Q: The target is the probable ribonuclease VapC32 from Pseudomonadota: MMLVDSAIWIDHFDGRNTSLQPLLEQDGVLTHPLVITEIALGNLPQRDSTLQILQNLPHIEEASHAEALALLHSQRLDGSGIGCVDLHLLCAVKRRPGTRLWTRDRKLNKAATAMGLAGHPAAA

The starting binder is an antibody Fv: VH: QVQLQQSGAEVMKPGASVKISCKGTGYDFEGQDMEWVKQRPGHGLERIGEIDLFFDTTNYNEKFRGKATFTADKSSKTAYMQLSSLTSEDSAVYYCARGPDDGPAMSYWGQGTSVTVSS VL: DVLMTQTPLSLPVSLGDQASISCRSSQSPVNFLVRPYPEWYLQKPGQSPKLLIYKNSNRASGVPDRFSGSGSGTDFTLKISRVEAEDLGVYYCFQQYLGKGTFGGGTKLEIK

In silico complex, binder last:
Amino acid sequence: MMLVDSAIWIDHFDGRNTSLQPLLEQDGVLTHPLVITEIALGNLPQRDSTLQILQNLPHIEEASHAEALALLHSQRLDGSGIGCVDLHLLCAVKRRPGTRLWTRDRKLNKAATAMGLAGHPAAA
Amino acid sequence: QVQLQQSGAEVMKPGASVKISCKGTGYDFEGQDMEWVKQRPGHGLERIGEIDLFFDTTNYNEKFRGKATFTADKSSKTAYMQLSSLTSEDSAVYYCARGPDDGPAMSYWGQGTSVTVSS
Amino acid sequence: DVLMTQTPLSLPVSLGDQASISCRSSQSPVNFLVRPYPEWYLQKPGQSPKLLIYKNSNRASGVPDRFSGSGSGTDFTLKISRVEAEDLGVYYCFQQYLGKGTFGGGTKLEIK
Repeated sequence: MMLVDSAIWIDHFDGRNTSLQPLLEQDGVLTHPLVITEIALGNLPQRDSTLQILQNLPHIEEASHAEALALLHSQRLDGSGIGCVDLHLLCAVKRRPGTRLWTRDRKLNKAATAMGLAGHPAAA
Repeated sequence: QVQLQQSGAEVMKPGASVKISCKGTGYDFEGQDMEWVKQRPGHGLERIGEIDLFFDTTNYNEKFRGKATFTADKSSKTAYMQLSSLTSEDSAVYYCARGPDDGPAMSYWGQGTSVTVSS
Repeated sequence: DVLMTQTPLSLPVSLGDQASISCRSSQSPVNFLVRPYPEWYLQKPGQSPKLLIYKNSNRASGVPDRFSGSGSGTDFTLKISRVEAEDLGVYYCFQQYLGKGTFGGGTKLEIK
């Protein structure tokens, strides 16, 4: 299973992504409420139908704020350049065995890689 | 300032191979895709494909599968396209272009590299 | 594979005229999460292409407001409200679908 960050979704909506569609067809994609919220903050053509489809996809279980702060401390993520949403995504993925985080944010991907949580459908 | 600087013009014989370079500066070279585009004299633009430098993957237009090969040297911030088994159909100007952060596919373009294949 | 049919192939105009260029995609959306709005490019003689419009109607930085993009489904239009001499050249539409990108055949905007 792959948790897909908002930038990957936006690339898919715009037709640029090659790998998300096959993963969706294999039921390999998880969503997160904060990812959906970030997408919803943007300018979305066909907004209502897009958000409804995203909300109907399987959701990863959210971490609590306390769990996210604990991860921040244990992984020394202070000063790493990742944001609050990024931290919650890392925490959610860490809690679910066999799940990876797909992101193009360099700092988030660095943190995910260090934790063994980074993923890509076609990466070598 | 984003800049894409391509290698100079090439005159080649049929059956040879050529390697075109594209050096990208003024942005996170590994964070963005590099697009390659062909334009034959008197013809329109034709997308060859892309290299994803973040995940180290390539995506070719089927027409160019086996013709074009994309590589990159991340330390020198240079992308390459090799064209093999050259024919007169490969005589064109070749562009590199940078993909977007959250917008258009090709917001920045190289100056173009002319390849002439003549017997 | 997406086919982009662009019309007209040649568009002679007088300076100050309105110009309209059409682009039709062979790709109907089969997945409504993929919304492949076109981009528009201008190539002046001896120059590299330059982005004009992306995501159907957004002007790139430095593009004058006399350029506008519109359309939906498979039919898209670029309009120039008042053609200036600097607008002459060949215009291309471009669309991506699942990472496969295709240019239209081009429209040459020229003085009659």

Where do they meet?

A: None of these binders has been made or assayed, so structures and binding effects alike are predictions. Numbering runs sequentially along each chain.

Heavy-chain D33 and D52 form salt bridges with target R104, and heavy-chain D28 with target R106, while heavy-chain F54 and F55 lie against that same stretch. Light-chain L33 rests on target F13, T50 and I53, and light-chain K55 pairs with target D14. Light-chain L98 and G99 hydrogen-bond to target G15, backbone to backbone.

Q: What does heavy-chain D28S/F54H do?

A: Predicted affinity falls sharply, so the start remains the parent sequence. No reliable pose emerges. Serine gives up the charge facing target R106, and histidine offers target R104, R106 and N109 a smaller, more polar ring; either could be costly.

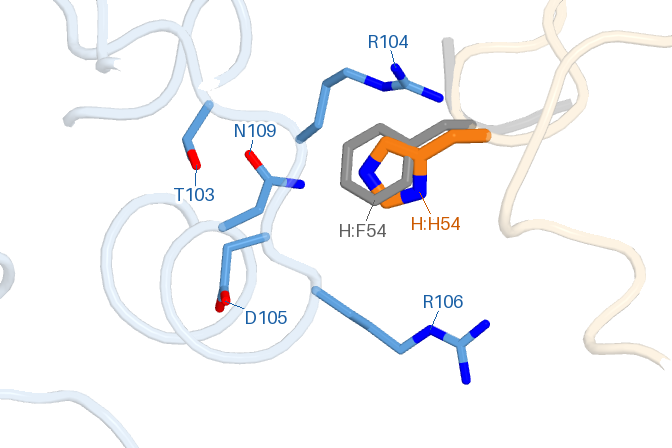
Heavy-chain F54H beside target R104, R106 and N109, with the old side chain gray, the new one orange and target residues blue. Only one of the repeated predictions is pictured each time, with dashes for its possible hydrogen bonds; some don't hold up in repeat predictions, and the text doesn't count them.

Q: And heavy-chain F55Y with light-chain Q96Y?

A: The pair is predicted to diminish binding greatly. In the parent sequence, heavy-chain F55 contacts target W102, R104 and H120, and light-chain Q96 meets target R16. The tyrosines may crowd these sites, but the complex is too uncertain to tell.

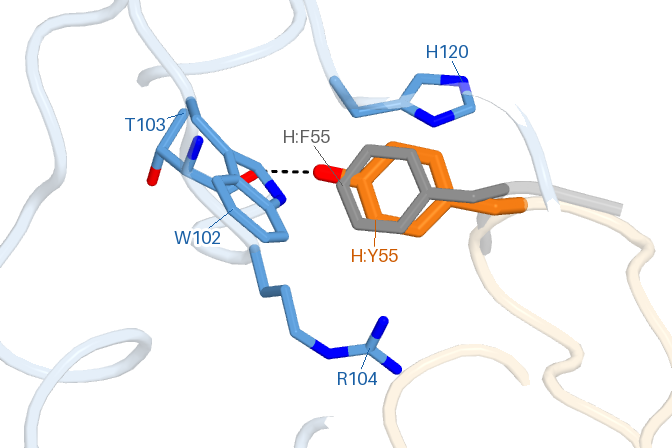
Heavy-chain F55Y near target W102, R104 and H120.

Q: What about heavy-chain F54W with light-chain F32N/R35E/K55R?

A: Predicted affinity drops steeply, with no dependable placement on the target. The changes enlarge the ring beside target R106, remove one from target I53, reverse a charge near target Q46 and reshape the partner of target D14. Their effects cannot be separated.

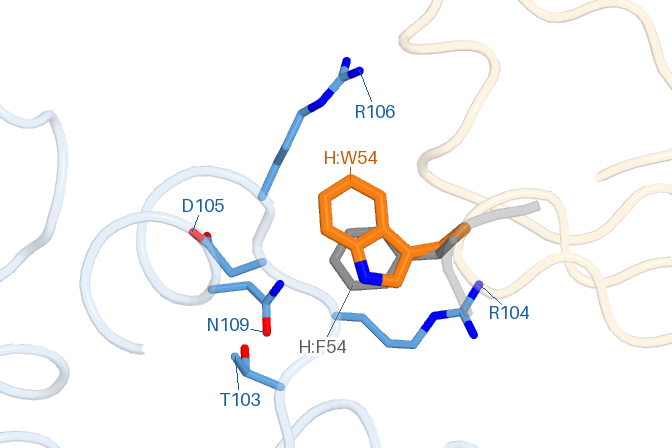
Heavy-chain F54W with target R104, R106 and N109.

Q: How does heavy-chain G31A with light-chain N31A/R35F/Q96M fare?

A: Predicted affinity rises, and this design becomes the parent sequence. Light-chain F35 keeps the backbone bond to target F13 and extends its packing from target Q46 to F13 and P45. Light-chain M96 covers target G15 as well as R16, and heavy-chain A31 retains the backbone bond to target R104. Light-chain A31 loses a hydrogen bond to target Q21, but the light-chain F32 backbone gains one. Broader nonpolar contact plausibly helps, though no single change can be credited.

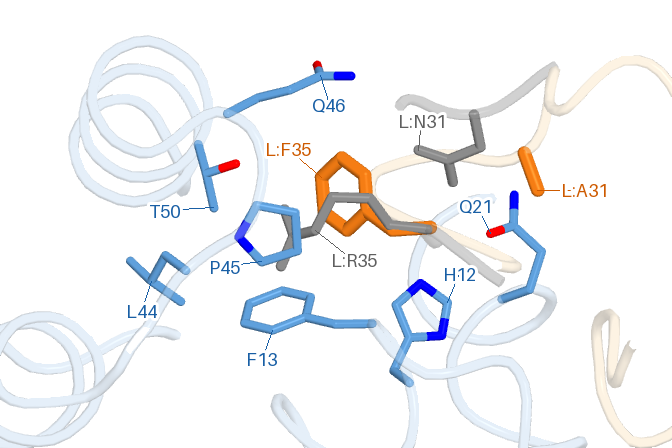
Light-chain R35F/N31A among target F13, Q21, P45 and Q46.

Q: What follows from light-chain L33V/V34N/E39F?

A: A large fall in predicted affinity. The shorter light-chain V33 touches target W9 but no longer reaches L54. Light-chain N34 still meets target H12, and light-chain position 39 has no consistent contact before or after. Packing on target R104 and R16 is also lost elsewhere, suggesting a wider disturbance.

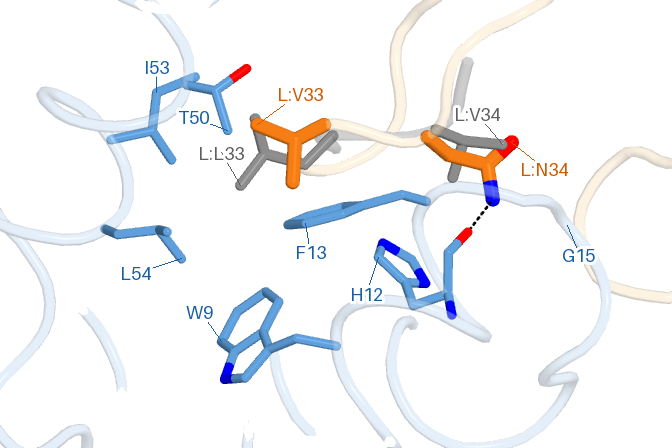
Light-chain L33V/V34N beside target W9, H12, F13 and L54.

Q: And heavy-chain A105G with light-chain F32P?

A: This is predicted to boost binding, and both changes enter the parent sequence. Proline keeps the backbone bond to target H12, giving up the one to Q21 and the packing on target L24, I53 and L57. Glycine loses a faint contact with target R16. Their neighbours gain: light-chain L33 reaches target W9, and heavy-chain P104 meets target D14. Proline restricts a backbone and glycine frees it, so the loops may settle better.

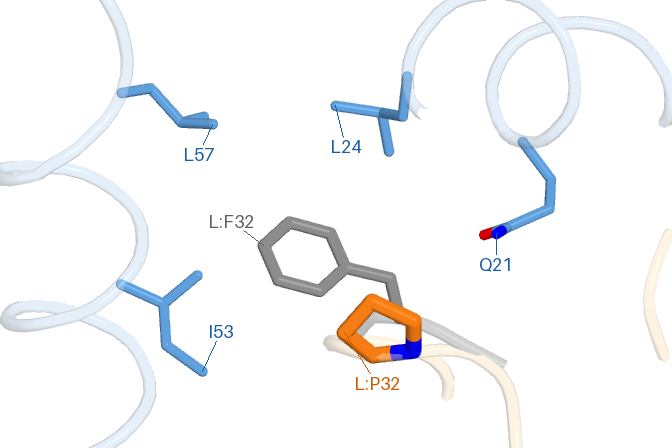
Light-chain F32P near target Q21, L24, I53 and L57.

Q: What happens with heavy-chain F55E/N59Q and light-chain G99Y?

A: Predicted affinity falls a long way. Heavy-chain E55 gains hydrogen bonds to target W102 and H120 and a salt bridge to R104, while light-chain Y99 lies along target R16 to T18. However, heavy-chain Q59 leaves target T18, heavy-chain A31 loses its bond to target R104, and light-chain L98 leaves target Q21. The polar bonds may not repay the loss of an aromatic ring.

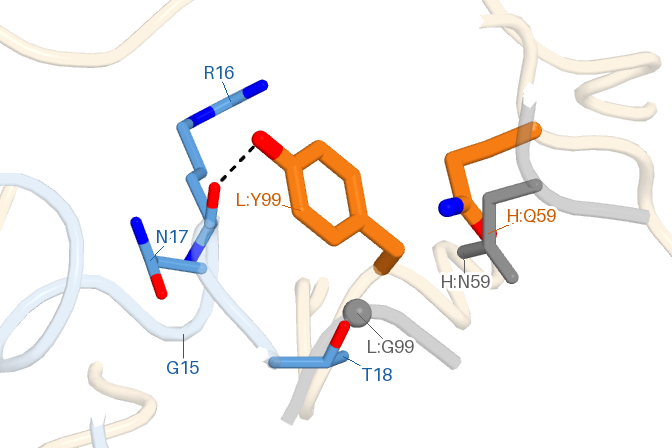
Light-chain G99Y and heavy-chain N59Q beside target G15 to T18.

Q: How about heavy-chain F54W/M106L with light-chain G99V?

A: Binding is predicted to diminish markedly. Tryptophan keeps target R106 and N109 but loses R104, and heavy-chain position 106 stays off the interface. Valine adds contact with target R16 to T18, yet the same heavy-chain A31 and light-chain L98 contacts vanish as with tyrosine. A side chain here may nudge the antibody out of position.

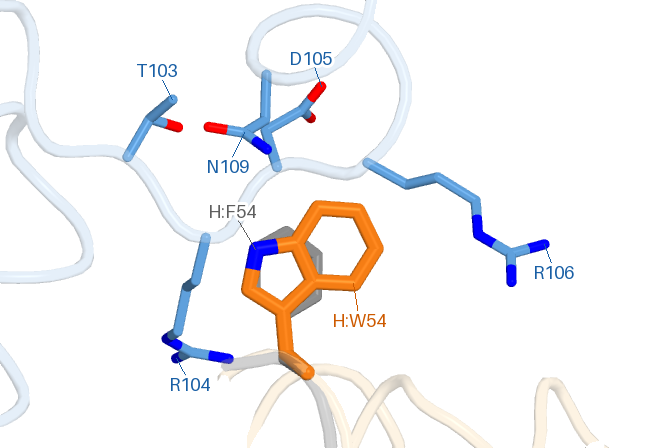
Heavy-chain F54W against target R104, R106 and N109.

Q: What of heavy-chain E30I/T57V/M106G with light-chain K55F?

A: Predicted affinity falls heavily. Two salt bridges go: heavy-chain E30 with target R106, and light-chain K55 with target D14. The new ring lies against target F13, D14 and P45, apparently without compensating. Heavy-chain V57 loses a glancing contact with target H120, and heavy-chain G106, though off the target, might loosen its loop.

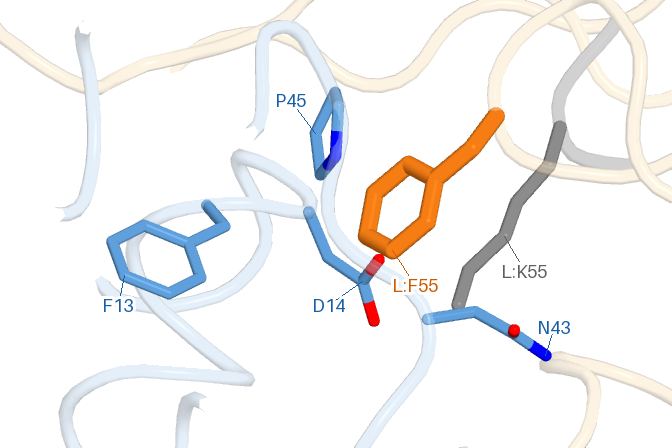
Light-chain K55F near target F13, D14 and P45.

Q: And heavy-chain A31S/P104A with light-chain L33F/L98D?

A: The design is predicted to diminish binding substantially. Light-chain F33 gains target H12 and L24 but loses T50, and light-chain D98 no longer rests on target Q21. Heavy-chain S31 lacks the bond to target R104, and heavy-chain A104 leaves target D14. These scattered losses may outweigh anything the larger ring adds.

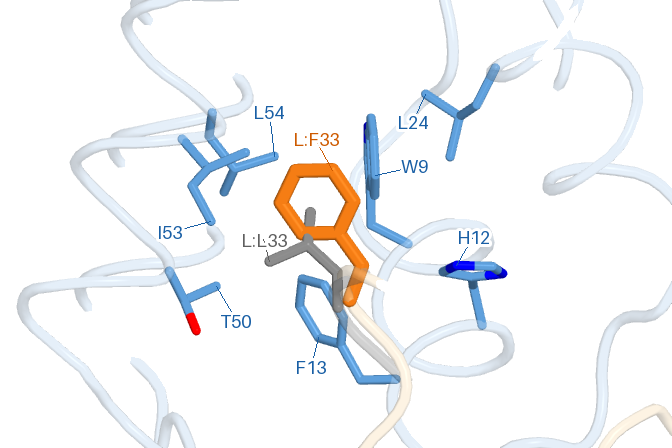
Light-chain L33F among target W9, F13, L24 and I53.

Q: What does heavy-chain G105Y with light-chain G99Q give?

A: Much lower predicted affinity. Tyrosine hydrogen-bonds to target D14 and glutamine to target T18, bonds neither glycine makes. Meanwhile, existing packing on target W9, D14 and G15 disappears. The glycines may matter for the room or backbone shape they allow.

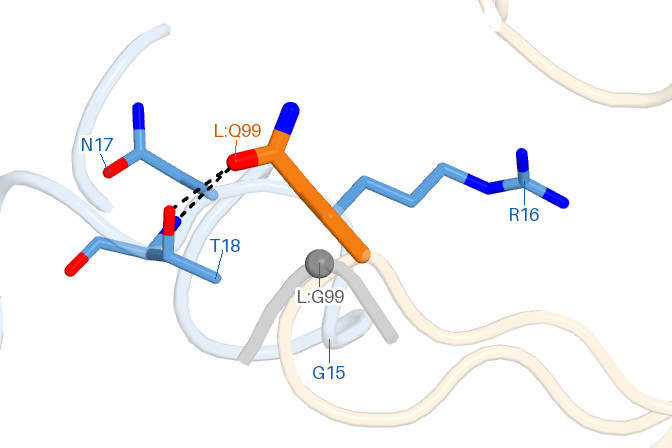
Light-chain G99Q alongside target G15 to T18.

Q: How does heavy-chain F54Y/F55Q/G105D with light-chain F35V do?

A: Predicted affinity plunges, and no trustworthy pose remains. Three phenylalanines change together, two around target R104 and one against target F13, P45 and Q46. Disrupted packing is a reasonable guess, and the aspartate might also repel target D14.

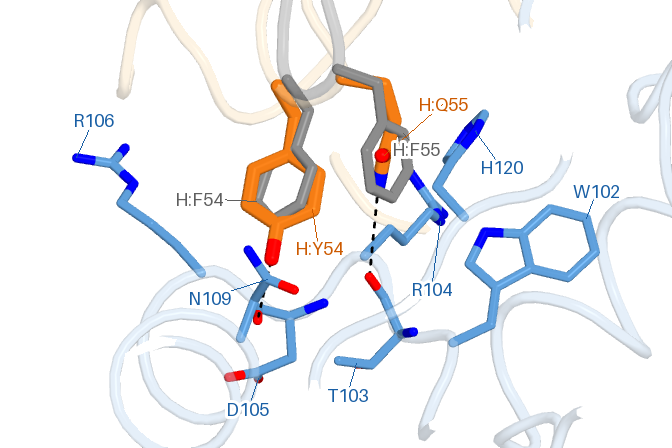
Heavy-chain F54Y/F55Q near target W102, R104, R106 and H120.

Q: What about heavy-chain D52E with light-chain P32K/V34T/G99K?

A: These changes are predicted to diminish binding severely. Heavy-chain E52 bonds to target H120 instead of pairing with R104, so length seems to matter as well as charge. Light-chain K32 loses the backbone bond to target H12, which light-chain T34 only grazes. Light-chain K99 touches target T18 but forfeits the backbone bond to G15.

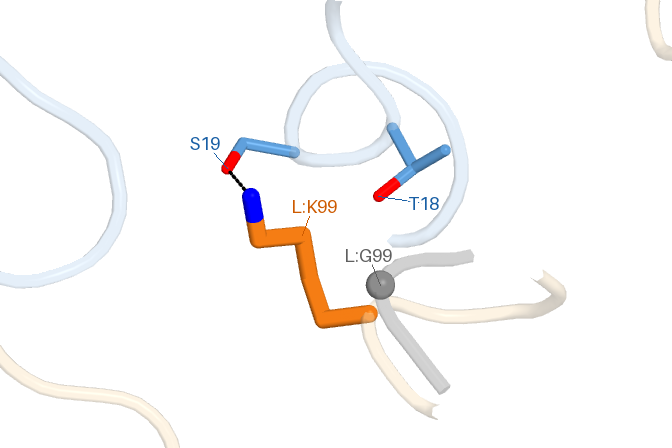
Light-chain G99K near target T18 and S19, with the old binder laid onto the new pose.

Q: And heavy-chain Q32K/D33N/S107A?

A: Predicted affinity rises, making this the parent sequence. Heavy-chain N33 holds target R104 through a hydrogen bond in place of a salt bridge, and heavy-chain N59 settles against target T18. The other two positions make no lasting target contact before or after. The contacts do not readily explain the gain.

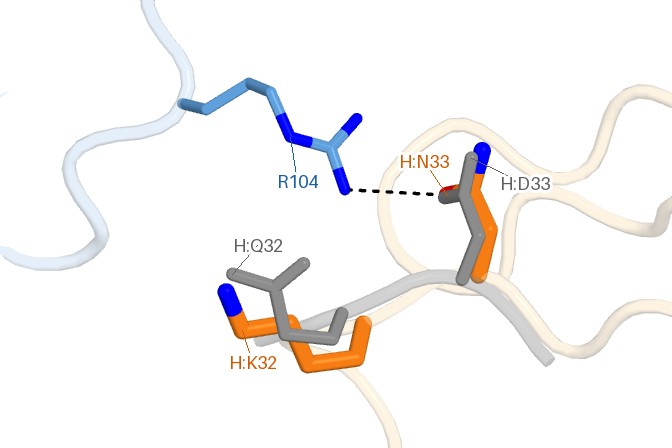
Heavy-chain D33N/Q32K with target R104.

Q: What does light-chain V34I/E39R do?

A: Predicted affinity falls, so the parent sequence stands. Isoleucine meets target H12 just as valine does. In this parent sequence, light-chain E39 forms a salt bridge with target R16, and arginine puts a like charge there instead. Repulsion is the likelier cause, though it is not isolated.

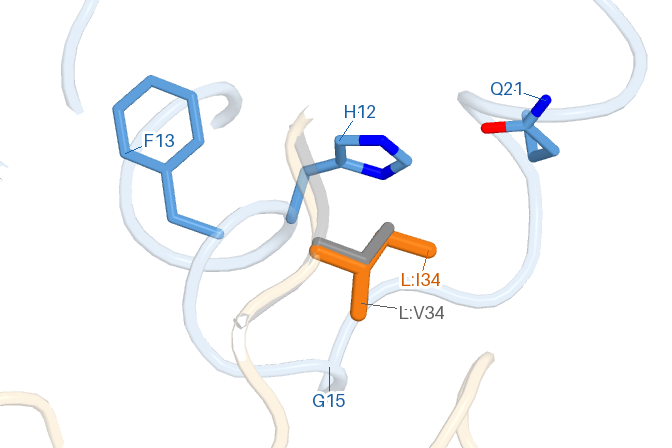
Light-chain V34I beside target H12, F13 and Q21.

Q: Which design comes out best?

A: The one carrying heavy-chain G31A/Q32K/D33N/A105G/S107A and light-chain N31A/F32P/R35F/Q96M. Its predicted affinity is far above that of the start, and its interface is modelled with confidence. Its sequence is: VH: QVQLQQSGAEVMKPGASVKISCKGTGYDFEAKNMEWVKQRPGHGLERIGEIDLFFDTTNYNEKFRGKATFTADKSSKTAYMQLSSLTSEDSAVYYCARGPDDGPGMAYWGQGTSVTVSS VL: DVLMTQTPLSLPVSLGDQASISCRSSQSPVAPLVFPYPEWYLQKPGQSPKLLIYKNSNRASGVPDRFSGSGSGTDFTLKISRVEAEDLGVYYCFQMYLGKGTFGGGTKLEIK

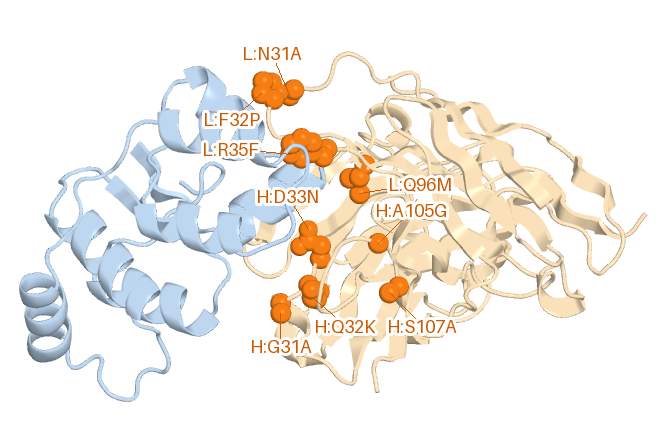
The whole final complex, with the target pale blue, the binder pale orange and side chains that differ from the start as orange spheres.

Q: What does this target want from a binder?

A: Every design combines changes, so lessons about single positions are inferences. Around target R104 and R106, the predictions favor phenylalanines at heavy-chain 54 and 55, aspartates at heavy-chain 28 and 52, and a hydrogen-bonding partner at heavy-chain 33, where neutral asparagine serves.

On the nonpolar patch around target F13, they favor light-chain L33, V34 and F35, preceded by proline. Along target D14 to R16, they favor complementary charges, with light-chain K55 facing target D14 and both heavy-chain E35 and light-chain E39 facing target R16, plus backbone bonds from light-chain L98 and G99 to target G15.

The predictions argue against replacing the two heavy-chain phenylalanines, resizing light-chain L33, placing positive charge beside target R16, or giving side chains to light-chain G99 and heavy-chain G105, even when those side chains make new contacts.